# Editing a nanobody against a bacterial four-helix bundle

The surface this nanobody covers is mostly helical, with exposed leucines and small glycines lying between an acidic patch and a basic tail. It belongs to a bacterial four helix bundle protein, possibly one domain of a larger chain. All structures and binding effects described here are computed, not measured.

Target: MELVVAVYQATSKFPQNEQYGLTSQLRRAAVSVPANIAEGAARNGSKEFLHFLGIASGSLSELDTLIDLSRQLGYLENTEELNGKIDDVGGLVMGLASSIRRKL

Starting nanobody: QVQLQESGGGLVQAGGSLRLSCAASGRTDSLLNMGWFRQAPGKEREFVATVIFVLGMEVYADFVKGRFTLSRDNAKNMVYLQMNSLKPEDTAVYYCGAGERVSRRSSSSYEIYWGQGTQVTVSS

Structure prediction before any mutation:
């Protein structure tokens, strides 16, 4: 299951009073990750790709923090799967950035 | 360990097409992406396209927009690059690359596995 879909599914159980709070913030952060990877790849040049990978990394960090907050508030009980997907994406973003910075 | 084997390269006339294949074997259930880089003589290796499994997306470099298409066969651990409207500038060794996260518990290392490369030569 993809990260963004997993976040949407997990937040579908949140209380209605979070509709414009945590639910919205989590979904925005989750969508921002692939959006910035796609934007960076579509741009001309490695420098631009690296820039957007950095933005994606920031959004991923925000998502990670908000997932942990949601767990502490009791909205999520088991976040292992989400944490694993976040770690996987983080590793990918760092690995792509490292490969691009290297001149091979 | 993951091993990658490219195939499908060759000599083709400008305007022609080739389909590259990359087969992954070994410990493939933890791969995060599989994709393509290329390196022309005297130039740096450059990103071409990748399937990102963990995000369910495909990413393409600008210079291949509309000409190259990724596809995959998850059951066979295969990724394909259909290259259409080839130009002499596409002449390069094409490498399959795939990334694996080595540790589950933290943002630790991301290892990249490379194939041996397959030559694509586009004559004018």
């Amino acid at each position: 299951m993809e990260l963004v879909v997993a976040v949407y599914q997990a937040t579908s159980k949140f209380p209605q009073n979070e509709q414009y709070g945590l639910t919205s913030q989590l979904r925005r952060a989750a969508v921002s990750v692939p959006a910035n990877i796609a934007e960076g790849a579509a741009r001309n040049g490695s420098k631009e790709f690296l820039h957007f990978l950095g933005i994606a990394s920031g959004s991923l960090s925000e998502l990670d923090t908000l997932i942990d907050l949601s767990r502490q508030l009791g909205y999520l009980e088991n976040t292992e799967e989400l944490n694993g997907k976040i770690d996987d994406v983080g590793g990918l973003v760092m690995g792509l950035a490292s490969s691009i910075r290297r001149k091979l | 360990q993951v091993q990658l084997q490219e195939s499908g390269g060759g000599l083709v006339q400008a305007g022609g097409s080739l389909r590259l294949s990359c087969a992954a074997s070994g410990r493939t259930d933890s791969l995060l992406n599989m994709g393509w880089f290329r390196q022309a003589p005297g130039k740096e290796r450059e990103f071409v396209a990748t399937v990102i499994f963990v995000l369910g997306m495909e990413v393409y470099a600008d210079f291949v927009k509309g000409r190259f298409t990724l596809s995959r066969d998850n059951a066979k651990n295969m990724v394909y690059l259909q290259m259409n409207s080839l130009k002499p500038e596409d002449t390069a060794v094409y490498y399959c690359g795939a990334g694996e996260r080595v540790s589950r518990r933290s943002s630790s290392s991301y290892e990249i596995y490379w194939g041996q490369g397959t030559q694509v030569t586009v004559s004018s």

Residues are numbered sequentially along each chain, without an antibody scheme. Swaps are always in the binder, and each variant is compared with the incumbent, the best design so far.

## G56S and R104Y

What happens with serine in CDR2 and tyrosine in CDR3? The pair is predicted to weaken binding, and the starting design stays. Binder G56 only grazes target E2, and binder R104 grazes target D87. The variant cannot be placed reliably, so neither swap can be singled out.

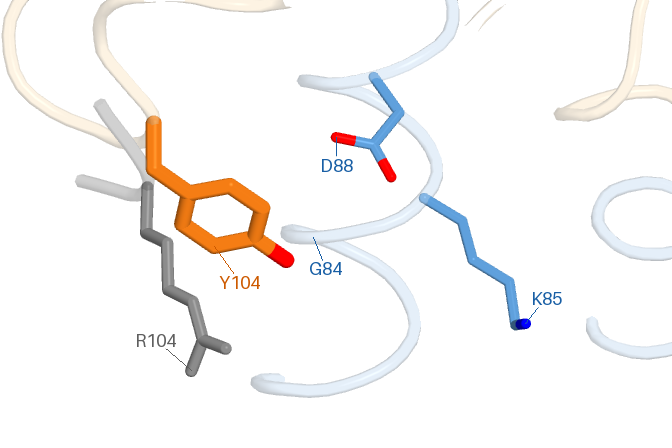
R104Y near target G84, K85 and D88, with the old side chain gray, the new one orange and target residues blue. Dashes in these pictures mark polar contacts in a single prediction; the text follows the consensus of the predictions, so the two can differ.

## I52F and Y110V

Can CDR2 gain an aromatic ring while CDR3 gives one up? This variant is less likely to bind, by the model. In the incumbent, I52 rests on target L92, and Y110 covers target G91, L92 and G95. The new pose is uncertain; crowding by phenylalanine or a gap left by valine could be responsible.

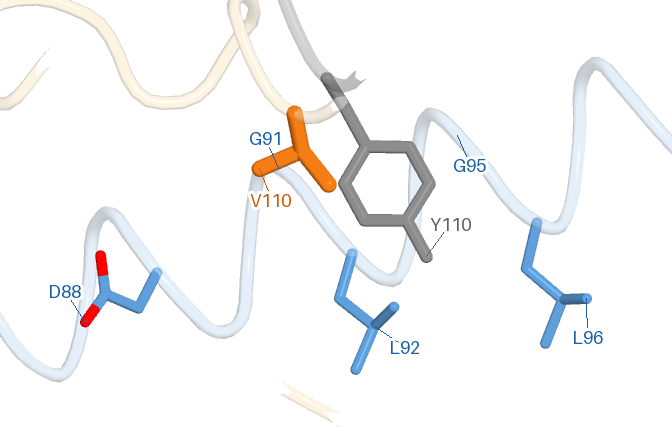
Y110V beside target D88, G91, L92, G95 and L96.

## L32A and R101I

How do alanine in CDR1 and isoleucine in CDR3 fare together? They are expected to reduce affinity. Binder L32 lies against target D88, while R101 touches target D87 and forms a salt bridge with D88. The swaps remove both bulk and charge, and either loss might explain why no dependable pose emerges.

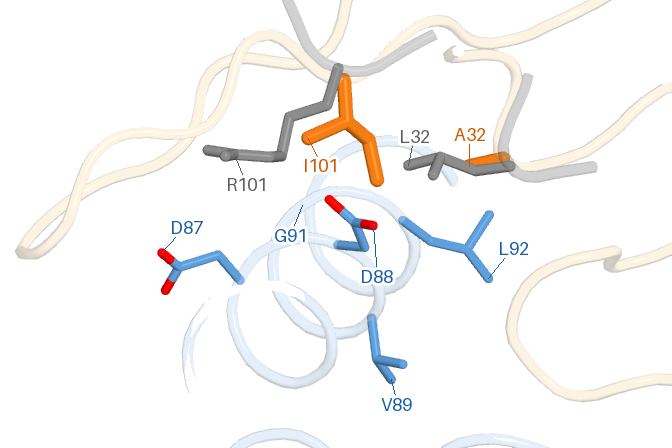
R101I and L32A with target D87, D88, V89, G91 and L92.

## L32P

Does proline suit this CDR1 position? The swap is a predicted loss. Leucine leans on target D88, whereas the proline variant has no trustworthy placement. Proline reaches less far and restricts the backbone, which may disturb the loop.

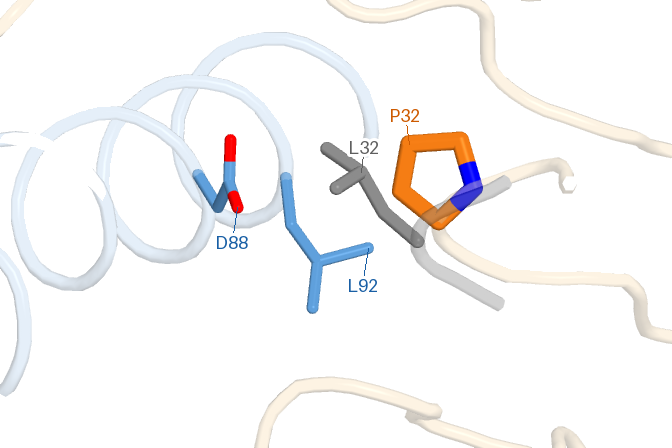
L32P near target D88 and L92.

## Y110R

Can arginine replace this CDR3 tyrosine? It is predicted to diminish binding. The incumbent's ring lies over target G91, L92 and G95, but the model cannot settle the variant. Glycines leave a helix surface open, which probably suits a flat ring better than a flexible, charged chain.

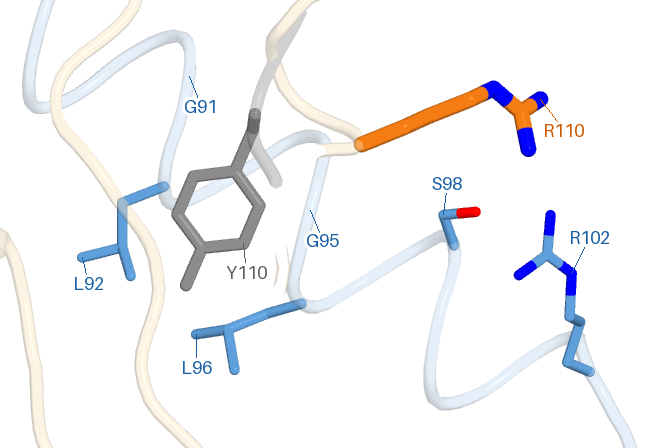
Y110R, laid onto the earlier design's pose, with target G91, L92, G95, L96, S98 and R102.

## R104S

What if this CDR3 arginine shrinks to serine? Predicted binding is about the same, and the incumbent stays. Arginine only brushes target D87, and serine makes no lasting contact, so there seems to be little to lose.

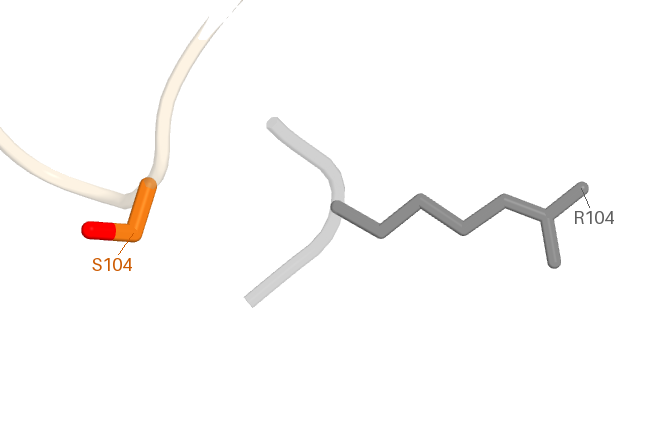
R104S, with the old binder laid onto the new pose and no target residue close enough to draw.

## L55F

Would phenylalanine serve in place of this CDR2 leucine? By the model, the variant is less likely to bind. Binder L55 nestles against target L3 and V89, and the variant's pose is unreliable. Both side chains are hydrophobic, so the rigid ring's shape may be the problem.

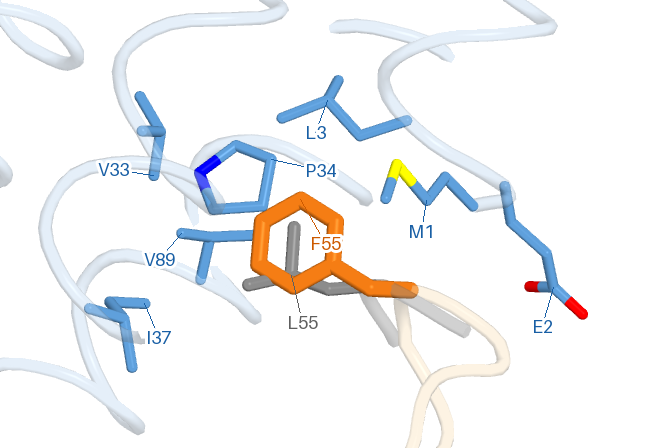
L55F among target M1, E2, L3, V33, P34, I37 and V89.

## R104K

Does lysine in CDR3 behave differently from serine? It too leaves expected affinity essentially unchanged. The faint touch on target D87 disappears, with nothing steady replacing it. Keeping or removing this positive charge apparently matters little in the starting design.

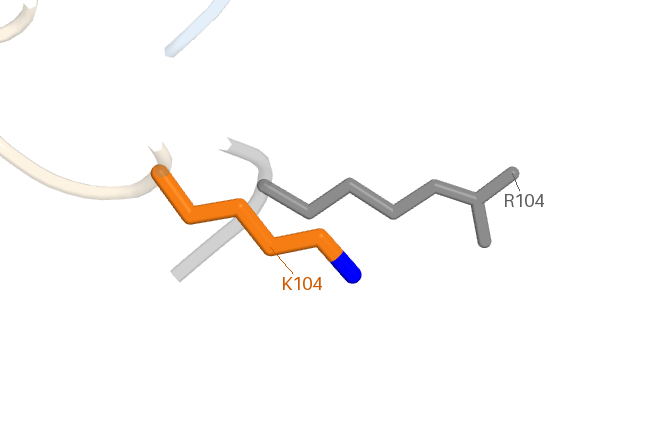
R104K, with no target residue close enough to draw.

## L32Y and R104N

What about tyrosine in CDR1 with asparagine in CDR3? The result is a predicted loss. No reliable pose shows what replaces leucine's contact with target D88 or arginine's marginal one with D87. The tolerance seen at binder position 104 casts suspicion on L32Y, though neither swap is tested alone.

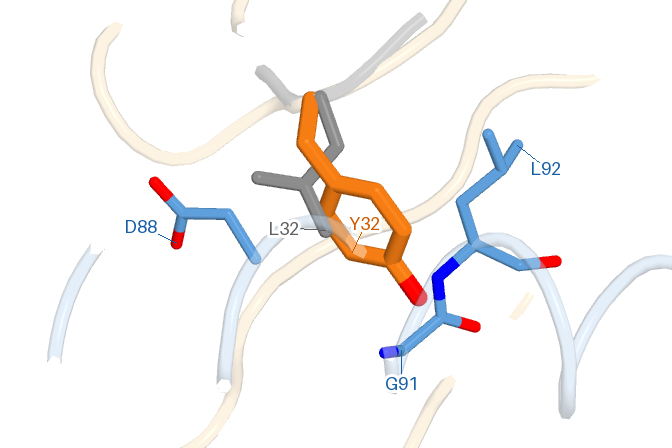
L32Y beside target D88, G91 and L92.

## L32V

Is valine close enough to this CDR1 leucine? The swap is expected to reduce affinity, so the starting design remains the incumbent. The model cannot position the variant with confidence. Like proline, valine may be too short to reproduce leucine's fit against target D88.

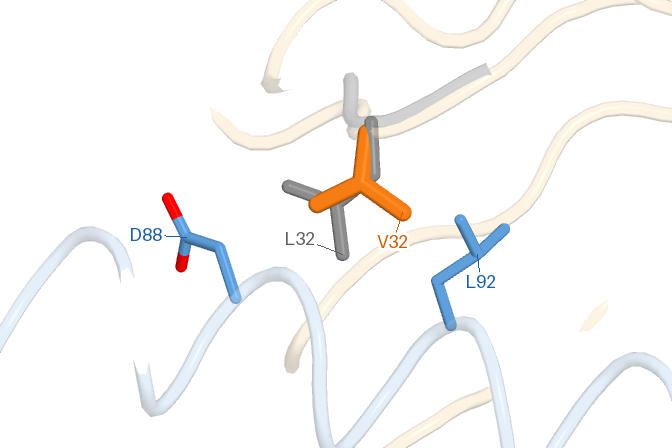
L32V near target D88 and L92.

## S30N and I112N

What do asparagines in CDR1 and CDR3 bring? Together they are predicted to strengthen binding, and the variant becomes the incumbent. Binder I112 only skims target G95 and S99, whereas N112 hydrogen-bonds to that serine. Binder position 30 makes no steady contact before or after.

Elsewhere, binder L32 gains target L92, and binder R45 bonds to the backbone of target R102, while binder E44 stops packing against target K103. Giving the serine a polar partner is a plausible explanation, but the two swaps share the credit.

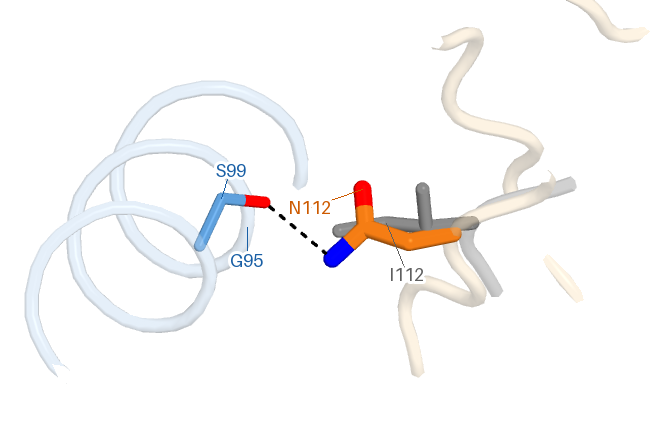
I112N with target G95 and S99.

## G99I

What happens when this CDR3 glycine becomes isoleucine? The swap brings a large predicted gain and is carried forward. Glycine has no steady target contact, but the binder's new I99 presses against target G95 and L96. It probably fills empty space with hydrophobic surface, outweighing the contact that binder Y110 loses with target L92.

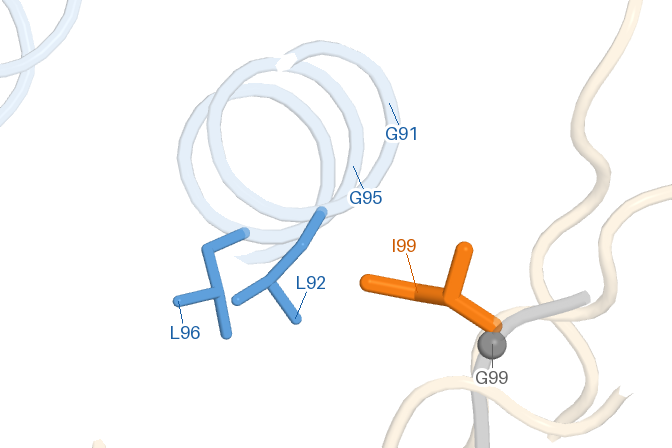
G99I facing target G91, L92, G95 and L96.

## E100Q

Does neutralizing the next CDR3 residue matter? It is expected to enhance affinity, and it joins the incumbent. Neither glutamate nor glutamine holds a target contact, so direct contacts do not explain the result.

Elsewhere, binder V59 packs against target A38, binder R101 packs against target D88, and binder N112 bonds to the backbone of target G95, while binder V54 leaves D88. Removing a negative charge may ease the approach to the acidic patch.

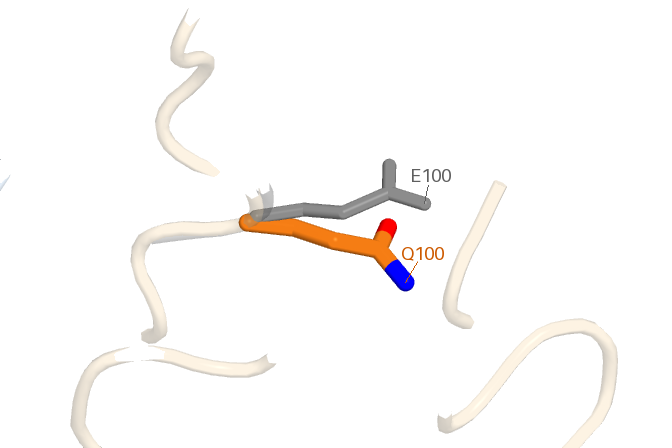
E100Q, with no target residue close enough to draw.

## N33Y

Is there room for tyrosine at this CDR1 position? The swap is predicted to weaken binding sharply, and the incumbent stays. Tyrosine keeps asparagine's contact with target L92 and adds L96, while binder L55 also reaches L92.

However, in the binder's framework, R45 loses its hydrogen bonds to the backbone of target S99 and R102, and Y95 loses target L104. The ring may shift the nanobody, buying local packing at the expense of its hold on the tail.

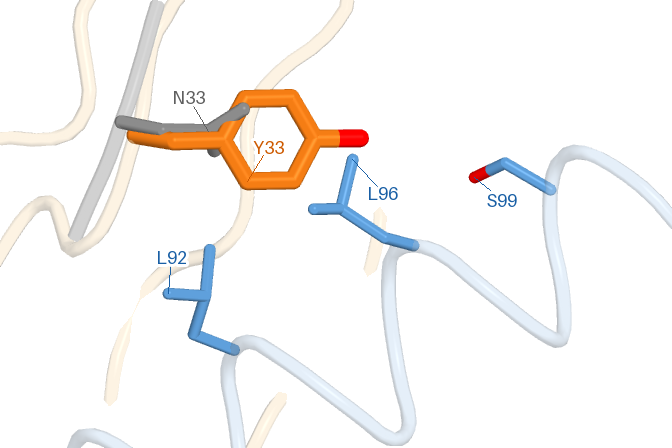
N33Y with target L92, L96 and S99.

## Y110F

Does this CDR3 tyrosine need its hydroxyl? Predicted affinity hardly moves without it, and the incumbent stays. Y110 now hydrogen-bonds to target D88 and to the backbone of D87 and D88. Phenylalanine loses those bonds but still packs against target D88 and G91, suggesting that the ring matters most.

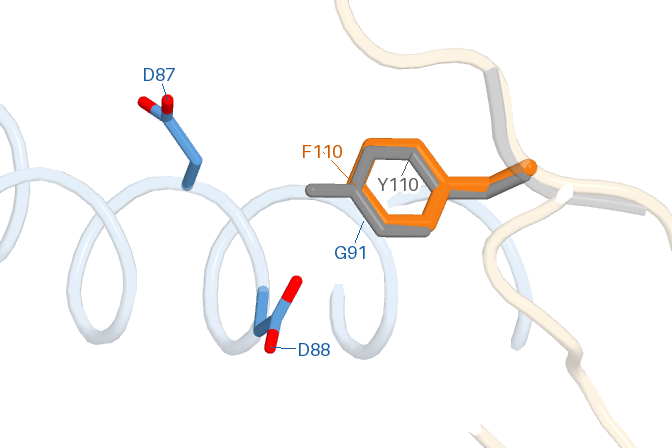
Y110F beside target D87, D88 and G91.

## L32F and I52V

Can a larger CDR1 residue pair with a smaller one in CDR2? The combination is a large predicted loss. In the incumbent, L32 fits against target D88, G91 and L92, and I52 also meets L92. The variant lacks a credible pose, and either swap could disrupt this shared packing.

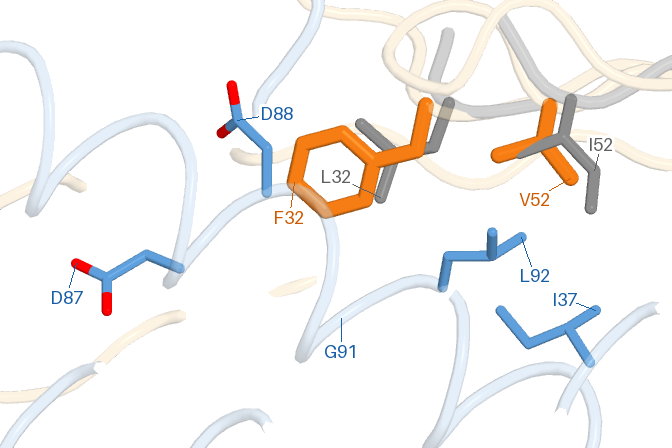
L32F and I52V among target I37, D87, D88, G91 and L92.

## Y110F and N112K

How does phenylalanine fare with a lysine nearby in CDR3? Binding is predicted to stay about level, so neither swap is kept. Binder F110 again retains packing without hydrogen bonds. Binder K112 loses asparagine's bond to the target G95 backbone, but still touches G95 and bonds to target S98 as well as S99.

Binder V54 regains target D88, binder L55 forms a backbone bond with target M1, and binder R104 makes a salt bridge with target D87. Meanwhile, binder I99 loses target L96, and the changes seem to cancel.

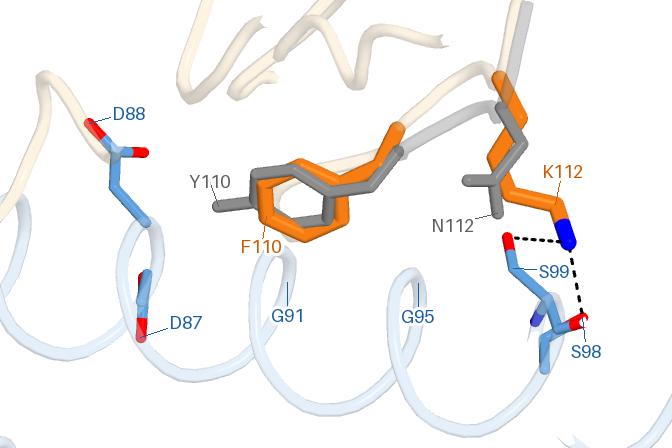
Y110F and N112K with target D87, D88, G91, G95, S98 and S99.

## What this target wants from a binder

The best design carries S30N, G99I, E100Q and I112N. Its interface is confidently modelled, and it is predicted to bind far better than the start.

Final nanobody: QVQLQESGGGLVQAGGSLRLSCAASGRTDNLLNMGWFRQAPGKEREFVATVIFVLGMEVYADFVKGRFTLSRDNAKNMVYLQMNSLKPEDTAVYYCGAIQRVSRRSSSSYENYWGQGTQVTVSS

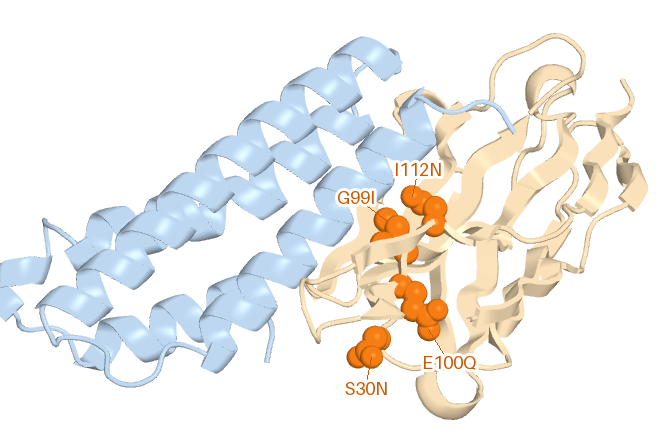
The final complex, target pale blue and binder pale orange, with side chains that differ from the start as orange spheres.

The predictions favor closely fitted hydrophobic side chains over target G91, L92, G95 and L96: leucine at binder position 32, isoleucine at 99 and an aromatic ring at 110, whose hydroxyl appears optional. Binder I52 and L55 extend this packing to target L92, P34 and V89.

Around that core, the favored design pairs binder R101 with target D88, offers target S99 a hydrogen-bonding side chain at binder position 112, and holds the target's tail with framework R45. Neutral glutamine is preferred to glutamate at binder position 100. Binder position 104 tolerates serine or lysine in the starting design, although its arginine forms a salt bridge with target D88 in the final one.

The predictions argue against proline or valine at binder position 32, tyrosine at 33, phenylalanine at 55 and arginine at 110. Added bulk looks useful where it fills a gap, and costly where it unsettles contacts already in place.